# Mutating a nanobody against a RelE/ParE family toxin

The target is a type II toxin-antitoxin system RelE/ParE family toxin from Opitutaceae.

Target sequence: MTGKPVVALAIVSEDVQNAYDYFSARLPEGGDRFLDRYFETTDRIAINPWSYPVKFDDYHRALIPRSDFAIYYFQEKTRSVVVAVIHARRNPRLILNLARGRR

Starting nanobody, numbered sequentially along the chain: QVQLVESGGGLVQPGGSLRLSCAASGFTVSDYNMAWFRQAPGKEREGVSWLFGGEGIFTYVDSVKDRFTISRHNANNTVYLQMNMLKPEDTAIYYCAAKARRNAGTGAKYFQYWGQGTQVTVSS

Predicted structure:
Amino acid sequence: MTGKPVVALAIVSEDVQNAYDYFSARLPEGGDRFLDRYFETTDRIAINPWSYPVKFDDYHRALIPRSDFAIYYFQEKTRSVVVAVIHARRNPRLILNLARGRR
Amino acid sequence: QVQLVESGGGLVQPGGSLRLSCAASGFTVSDYNMAWFRQAPGKEREGVSWLFGGEGIFTYVDSVKDRFTISRHNANNTVYLQMNMLKPEDTAIYYCAAKARRNAGTGAKYFQYWGQGTQVTVSS
């Protein structure tokens, strides 16, 4: 696969941990399946970062299938940067403030 | 050939710190999912911390959060585990493990490559 590589801010590891724990508590191997879907989604971002719509400022939102979580990312010249992984139905104003604060 | 060699284990007092190293050869650590596992006497091997591929996502088991930090140095193809505020219950043989990125499973059964382990003993 070619394209623009995807990286994540260090704080995003906490977001991913929270989602992993959430699904692990509810379903057998739920956390591992969530990670598979997360990486499938970031692979699609890497192939074409324009595959997902811009929702706020320069932040794109990619919905992670069957999870109710979304990846928020912005583009740099040579890479895409994941800034948050949070529940898709969170208040948009809170999401924007969170993303801005992490950048 | 794929090889993982752990070092940095030893005896330390409670509250102390150790830094484990896992030198990898035969593959590039940033292309793989890397993990630390540990096995205490009489217990099953358990995951401690994971570092996932090129994105740099990392996770920890609850008991070590805020005390342990996983990292990697691509230039020397080495993964580290910084262990702070060590407790007697952290006493175990620590193993470095690796698997291909496509499989996201976190349990030991999903890991293909293993080091021989390094002993960490936390003695009160």

All structures here are modeled, and every effect on binding is a computed estimate that no experiment has tested.

## Step 1: F58N and T106V

The binder's F58, in CDR2, rests against target A10 and S13, with a backbone hydrogen bond to S13. Its T106, in CDR3, hydrogen-bonds to target Y20 and D32. What happens when they become asparagine and valine?

Prediction: Predicted binding is weaker, and the starting design remains the running best. No reliable pose emerges. Valine lacks threonine's hydrogen-bonding hydroxyl, which may matter, but either mutation could be responsible.

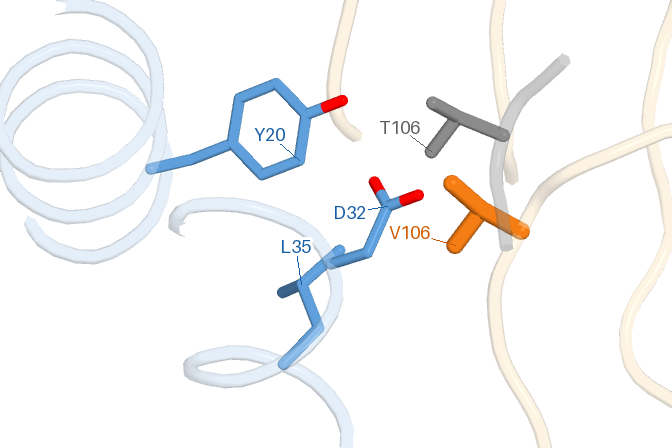
T106V near target Y20, D32 and L35, with the old side chain gray, the new one orange and target residues blue. Dashes in these pictures mark polar contacts in a single prediction; the text follows the consensus of the predictions, so the two can differ.

## Step 2: E55D

In CDR2, E55 touches target V6 and F39, pairs backbone to backbone with A8, and hydrogen-bonds to T42, close to the like charge of D43. How does a shorter acid fare?

Prediction: It gives weaker predicted binding and is dropped. D55 keeps the A8 pairing and hydrogen-bonds to target Y38, but leaves F39 and T42. Glutamate's extra reach probably helps span the target's strand and helix.

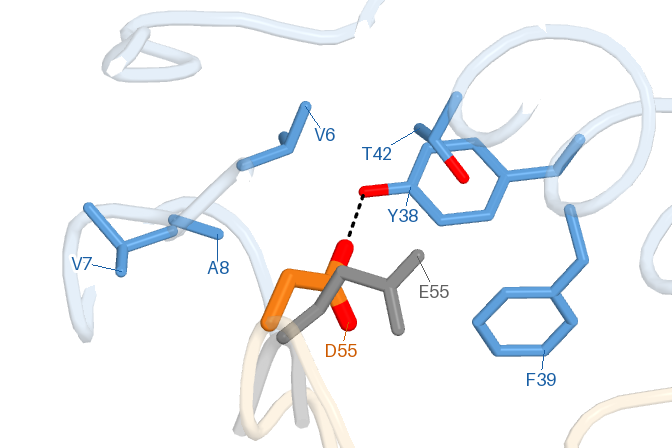
E55D beside target V6, V7, A8, Y38, F39 and T42.

## Step 3: N103R and Y110R

In CDR3, N103 only grazes target D36, while Y110 hydrogen-bonds to target E29. What do arginines do near these acids?

Prediction: Predicted binding is about the same, so neither mutation is kept. R103 still only brushes D36, and R110 finds no lasting partner. Opposite charges apparently offer little without a well-placed salt bridge.

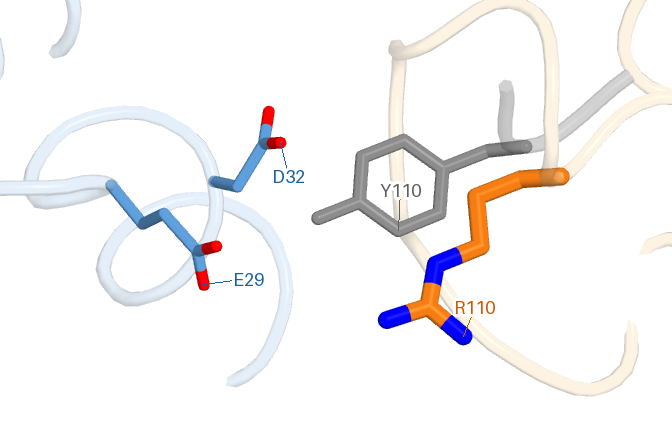
Y110R with target E29 and D32.

## Step 4: F52L

F52, in CDR2, lies against L35 and F39 on a target helix. What follows if leucine replaces it?

Prediction: The mutation is set aside, as predicted binding is weaker. L52 touches only F39, and the binder's A104 also loses L35. Leucine is hydrophobic too, but seems to cover this patch less well than a broad ring.

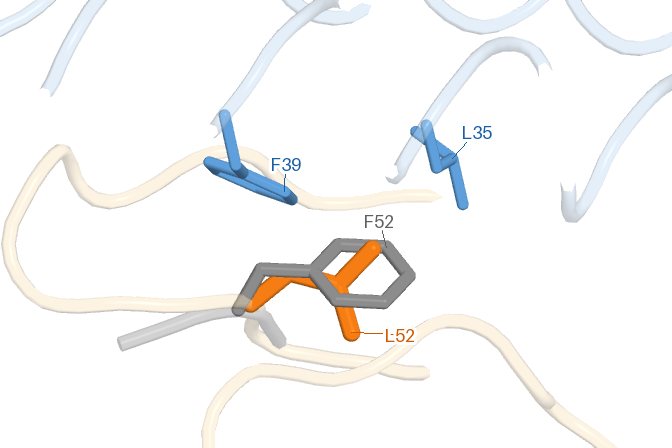
F52L beside target L35 and F39.

## Step 5: F52R

Suppose the same phenylalanine, packed against target L35 and F39, becomes arginine. How does the complex respond?

Prediction: Predicted binding is far weaker, and F52 stays. The variant has no dependable pose to inspect, but burying a charge against two nonpolar side chains is likely to be costly.

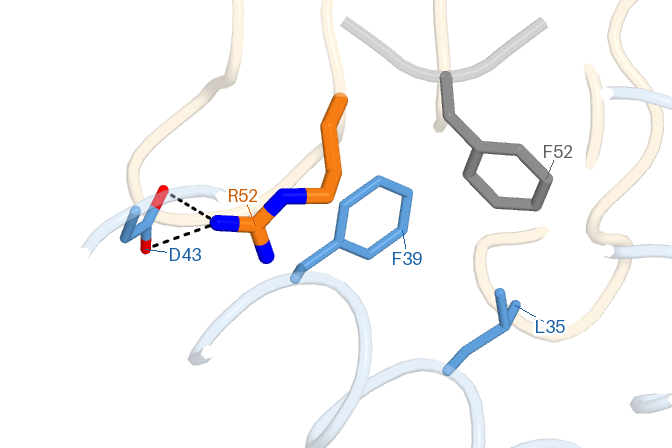
F52R with target L35, F39 and D43.

## Step 6: F58R

The binder's F58 contacts target A10 and S13 and bonds to S13 through its backbone. What does arginine do here?

Prediction: Predicted binding is stronger, and F58R becomes the running best. R58 keeps the backbone bond but gives up the packing, and the binder's Y110 loses target E29. No new contact explains the gain, though the ring is evidently dispensable.

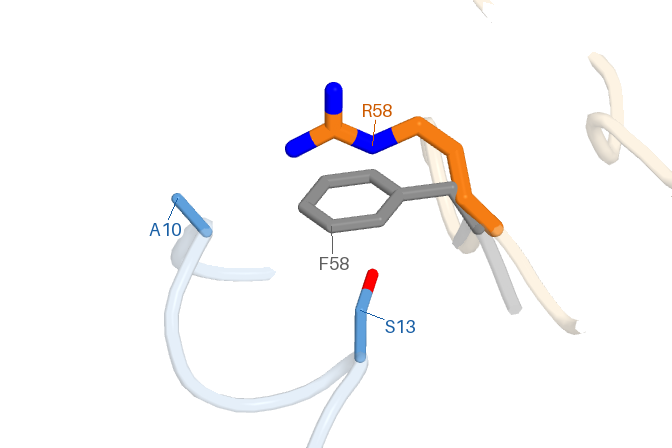
F58R beside target A10 and S13.

## Step 7: F52R with R58 in place

In the new running best, F52 leans on target L35. What does arginine at 52 do in this setting?

Prediction: Once more, predicted binding is far weaker and the mutation is discarded. With no trustworthy pose, we can only infer that a charge still suits this hydrophobic spot poorly.

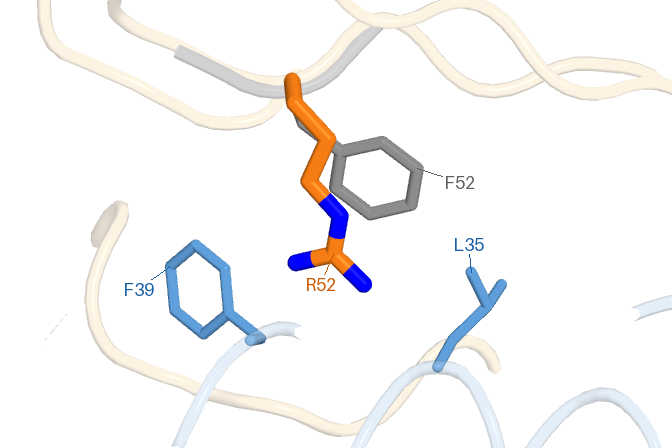
F52R laid onto the earlier design's pose, with target L35 and F39.

## Step 8: W50L

The binder's W50, in CDR2, has no persistent contact with the target. What comes of changing it to leucine?

Prediction: Weaker predicted binding keeps W50 in place. L50 makes no steady contact either, but the binder's A104 stops packing against target D36 and F39. The tryptophan may support CDR3 from within the nanobody.

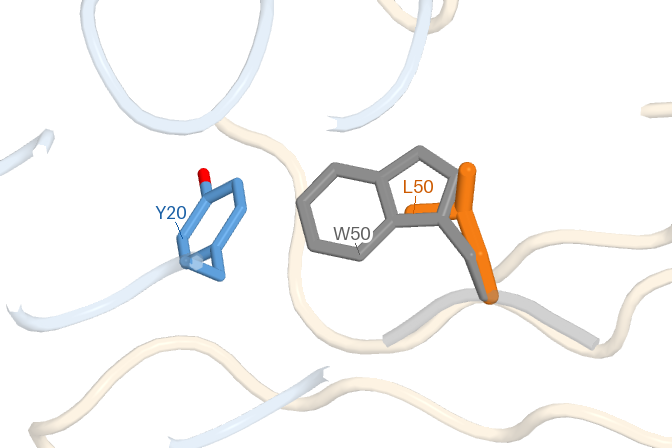
W50L near target Y20.

## Step 9: R58H

The binder's R58 holds target S13 through a backbone hydrogen bond. How does histidine compare?

Prediction: Predicted binding is essentially unchanged, and R58 stays. H58 keeps that bond and adds packing and further hydrogen bonding with S13, while the binder's E55 loses packing on target T42 and sits near negatively charged D43. These changes may cancel.

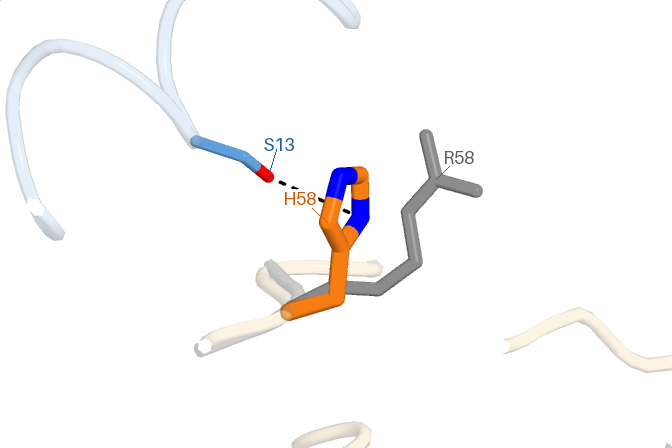
R58H beside target S13.

## Step 10: I57W

I57, in CDR2, nestles among target A8, V12 and V16. What happens with a larger hydrophobic side chain, tryptophan?

Prediction: Predicted binding is much weaker, so I57 is retained. W57 lies against target V16, Y20 and L35 instead. The binder's E55 loses its hydrogen bonds to target A8 and T42, and its Y60 loses the backbone bond to target Q17. The bulky ring probably pushes its neighbors out of register.

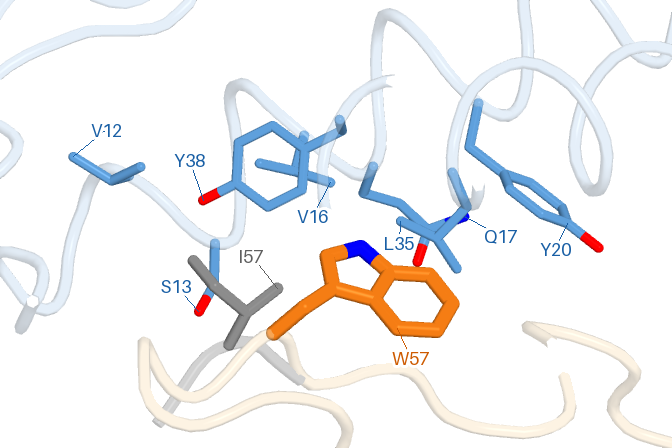
I57W among target V12, S13, V16, Q17, Y20, L35 and Y38.

## Step 11: R58K and G105R

The binder's R58 has its backbone bond to target S13, and G105, in CDR3, scarcely reaches target D36. What do lysine at 58 and arginine at 105 do together?

Prediction: The pair gives stronger predicted binding, and both enter the running best. K58 preserves the S13 bond, while R105 packs against target D32 and forms a salt bridge with D36. That charge pairing is a plausible cause, although neither mutation is tested alone.

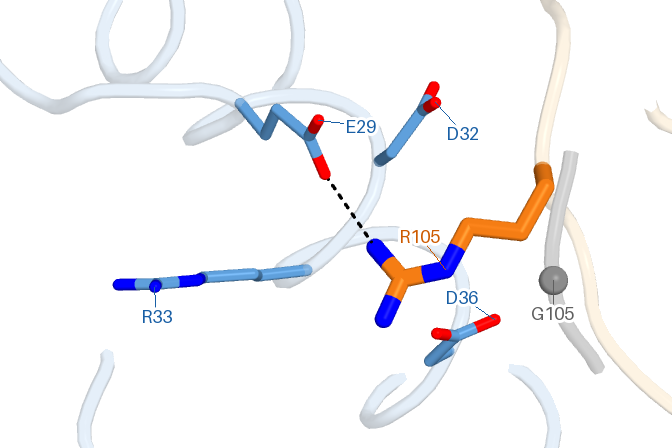
G105R with target E29, D32, R33 and D36.

## Step 12: F52R with K58 and R105 in place

The binder's F52 spans target L35 and F39 in this running best too. What does arginine do now?

Prediction: Predicted binding is far weaker, and the running best stands. The pose shifts, and R52 touches F39 but not L35. The binder's E55 loses target V6, Y38 and its A8 pairing, suggesting that F52 helps seat the rest of CDR2.

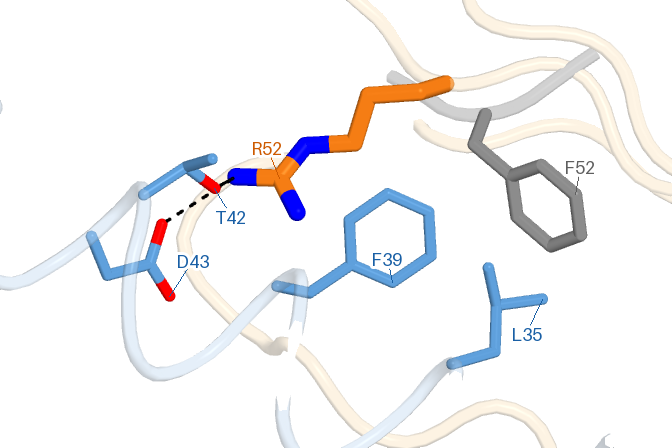
F52R with target L35, F39, T42 and D43.

## Step 13: E55Q and N103Y

The binder's E55 now touches target V6 and F39, pairs with the A8 backbone, and hydrogen-bonds to Y38 and T42. Its N103 skims target D36. What if they become glutamine and tyrosine?

Prediction: Both are dropped, with much weaker predicted binding. The nanobody docks differently, placing Q55 against target D43, A46 and I47, and Y103 against target Y20. Glutamine may accept the original hydrogen bonds less well, but the two mutations' effects cannot be separated.

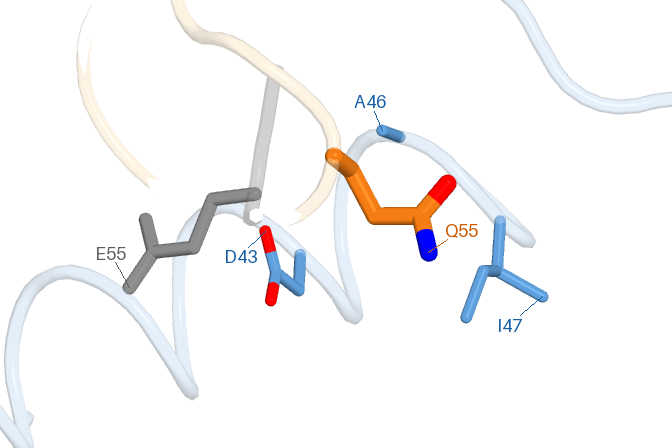
E55Q with target D43, A46 and I47, the old binder laid onto the new pose.

## Step 14: F52Y

Tyrosine adds just a hydroxyl to the binder's F52, which sits against target L35 and F39. What does that addition do?

Prediction: It makes predicted binding far weaker, and phenylalanine stays. Y52 keeps F39 but loses L35. An aromatic ring is apparently not enough, perhaps because the hydroxyl finds neither room nor a polar partner.

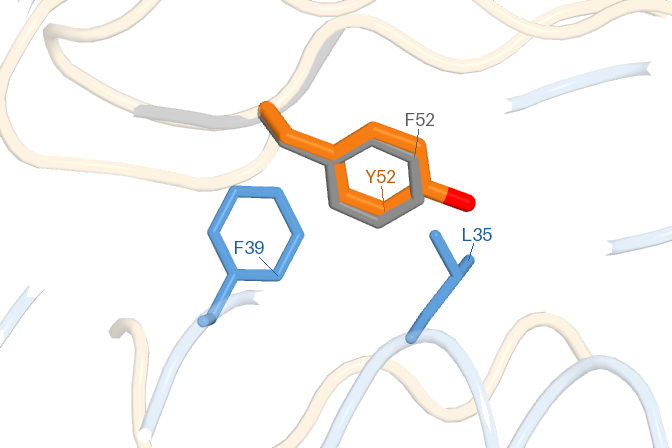
F52Y beside target L35 and F39.

## Step 15: K58Y

The binder's K58 meets the target through its backbone bond to S13. How does tyrosine perform there?

Prediction: Predicted binding is far weaker, so K58 remains. Y58 keeps the bond, packs against S13 and hydrogen-bonds to the backbone of target A10. These added contacts do not explain the loss, although the result echoes the preference for arginine over phenylalanine in step 6.

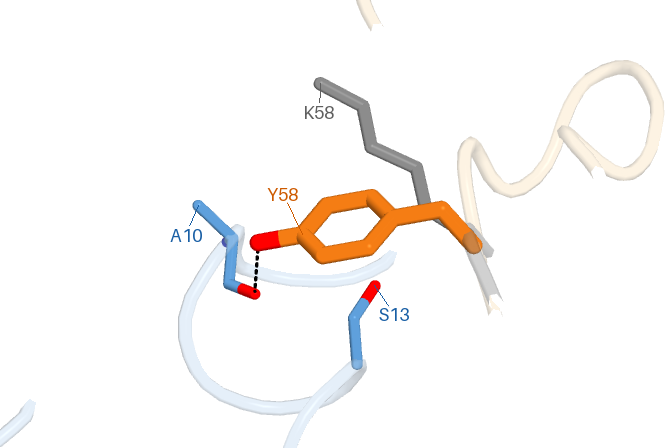
K58Y beside target A10 and S13.

## Step 16: G54Y and E55T

G54, in CDR2, lightly brushes target V6 and V7. Next door, E55 links target V6 and A8 to Y38, F39 and T42. What do tyrosine and threonine make of this site?

Prediction: With far weaker predicted binding and no credible pose, neither is kept. Tyrosine could crowd the target strand or strain a turn that needs glycine, and threonine lacks glutamate's reach. Either might account for the result.

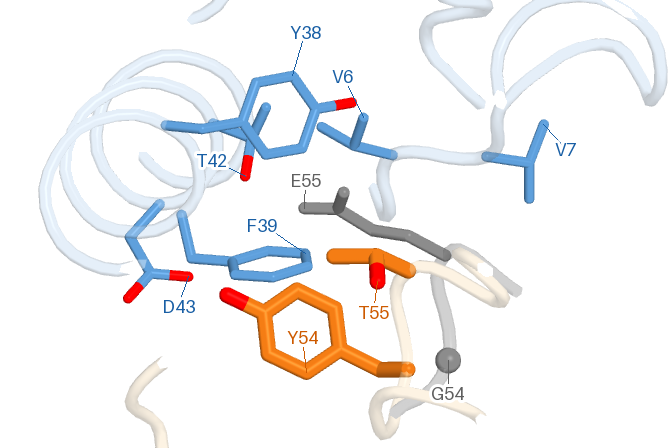
G54Y and E55T laid onto the earlier design's pose, with target V6, V7, Y38, F39, T42 and D43.

## Step 17: F52R and N103Y

The binder's F52 covers target L35 and F39, and its N103 sits at the fringe of target D36. How do arginine and tyrosine behave in combination?

Prediction: Predicted binding is much weaker, leaving the running best unchanged. In a shifted pose, R52 packs against F39, hydrogen-bonds to its backbone and forms a salt bridge with target D43. Y103 has no stable contact. R52 misses L35, and the binder's E55 loses its pairing with target A8, so the salt bridge seems poor compensation. F52R alone shows a similar decline in step 12.

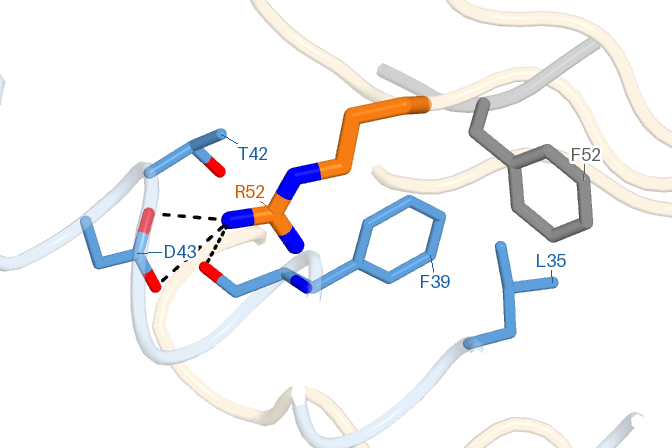
F52R with target L35, F39, T42 and D43.

## Step 18: F52I

What if the binder's F52, resting on target L35 and F39, becomes isoleucine, which is nonpolar and branched near the backbone?

Prediction: Predicted binding is far weaker, and F52 is kept. The pose shifts and I52 touches only F39. The binder's E55 loses its pairing with target A8, and its A104 loses target L35 and the backbone bond to D36. Shape appears to matter here as well as hydrophobicity.

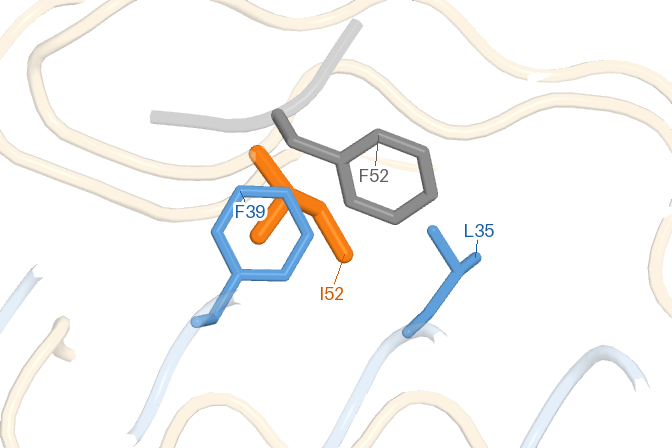
F52I beside target L35 and F39.

## The overall best design

The overall best comes from step 11 and differs from the start by F58K and G105R. Its predicted binding is far stronger than the starting design's, and its modeled interface is moderately confident.

Final sequence: QVQLVESGGGLVQPGGSLRLSCAASGFTVSDYNMAWFRQAPGKEREGVSWLFGGEGIKTYVDSVKDRFTISRHNANNTVYLQMNMLKPEDTAIYYCAAKARRNARTGAKYFQYWGQGTQVTVSS

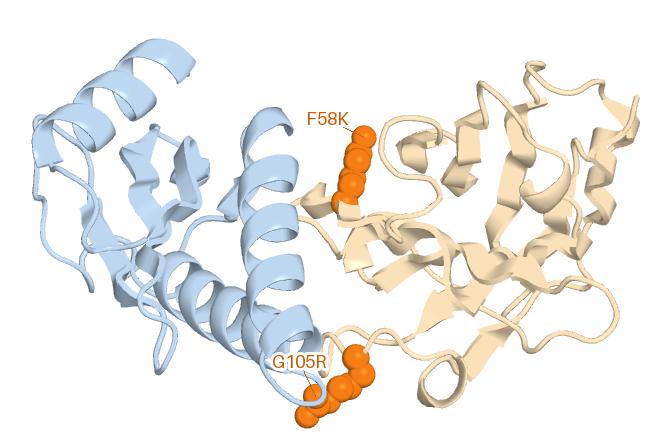
The whole final complex, with the target pale blue, the binder pale orange and side chains that differ from the start as orange spheres.

## What does this target want from a binder?

The predictions favor a hydrophobic core of closely fitted side chains. Phenylalanine at binder position 52 covers target L35 and F39, helped by the binder's A104, and every replacement with a modeled pose loses L35. Compact isoleucine at 57 suits target V12, V16 and F39. W50 is favored too, probably as internal support.

Around that core, they favor glutamate at binder position 55, pairing with the target's A8 backbone while reaching Y38 and T42. Position 58 keeps its backbone bond to target S13 and does well with lysine, arginine or histidine. In CDR3, R105 pairs with target D36, and T106 hydrogen-bonds to target Y20 and D32, though neither is tested in isolation. The binder's T59, Y60 and K65 gather at target Q17, with K65 also forming a salt bridge to D21, but these positions are never varied.

The predictions argue against charge, a hydroxyl or an aliphatic side chain at binder position 52, a shorter acid at 55, tryptophan at 57, and phenylalanine or tyrosine at 58. Added contacts and charges appear worthwhile only when the core packing and backbone pairing survive.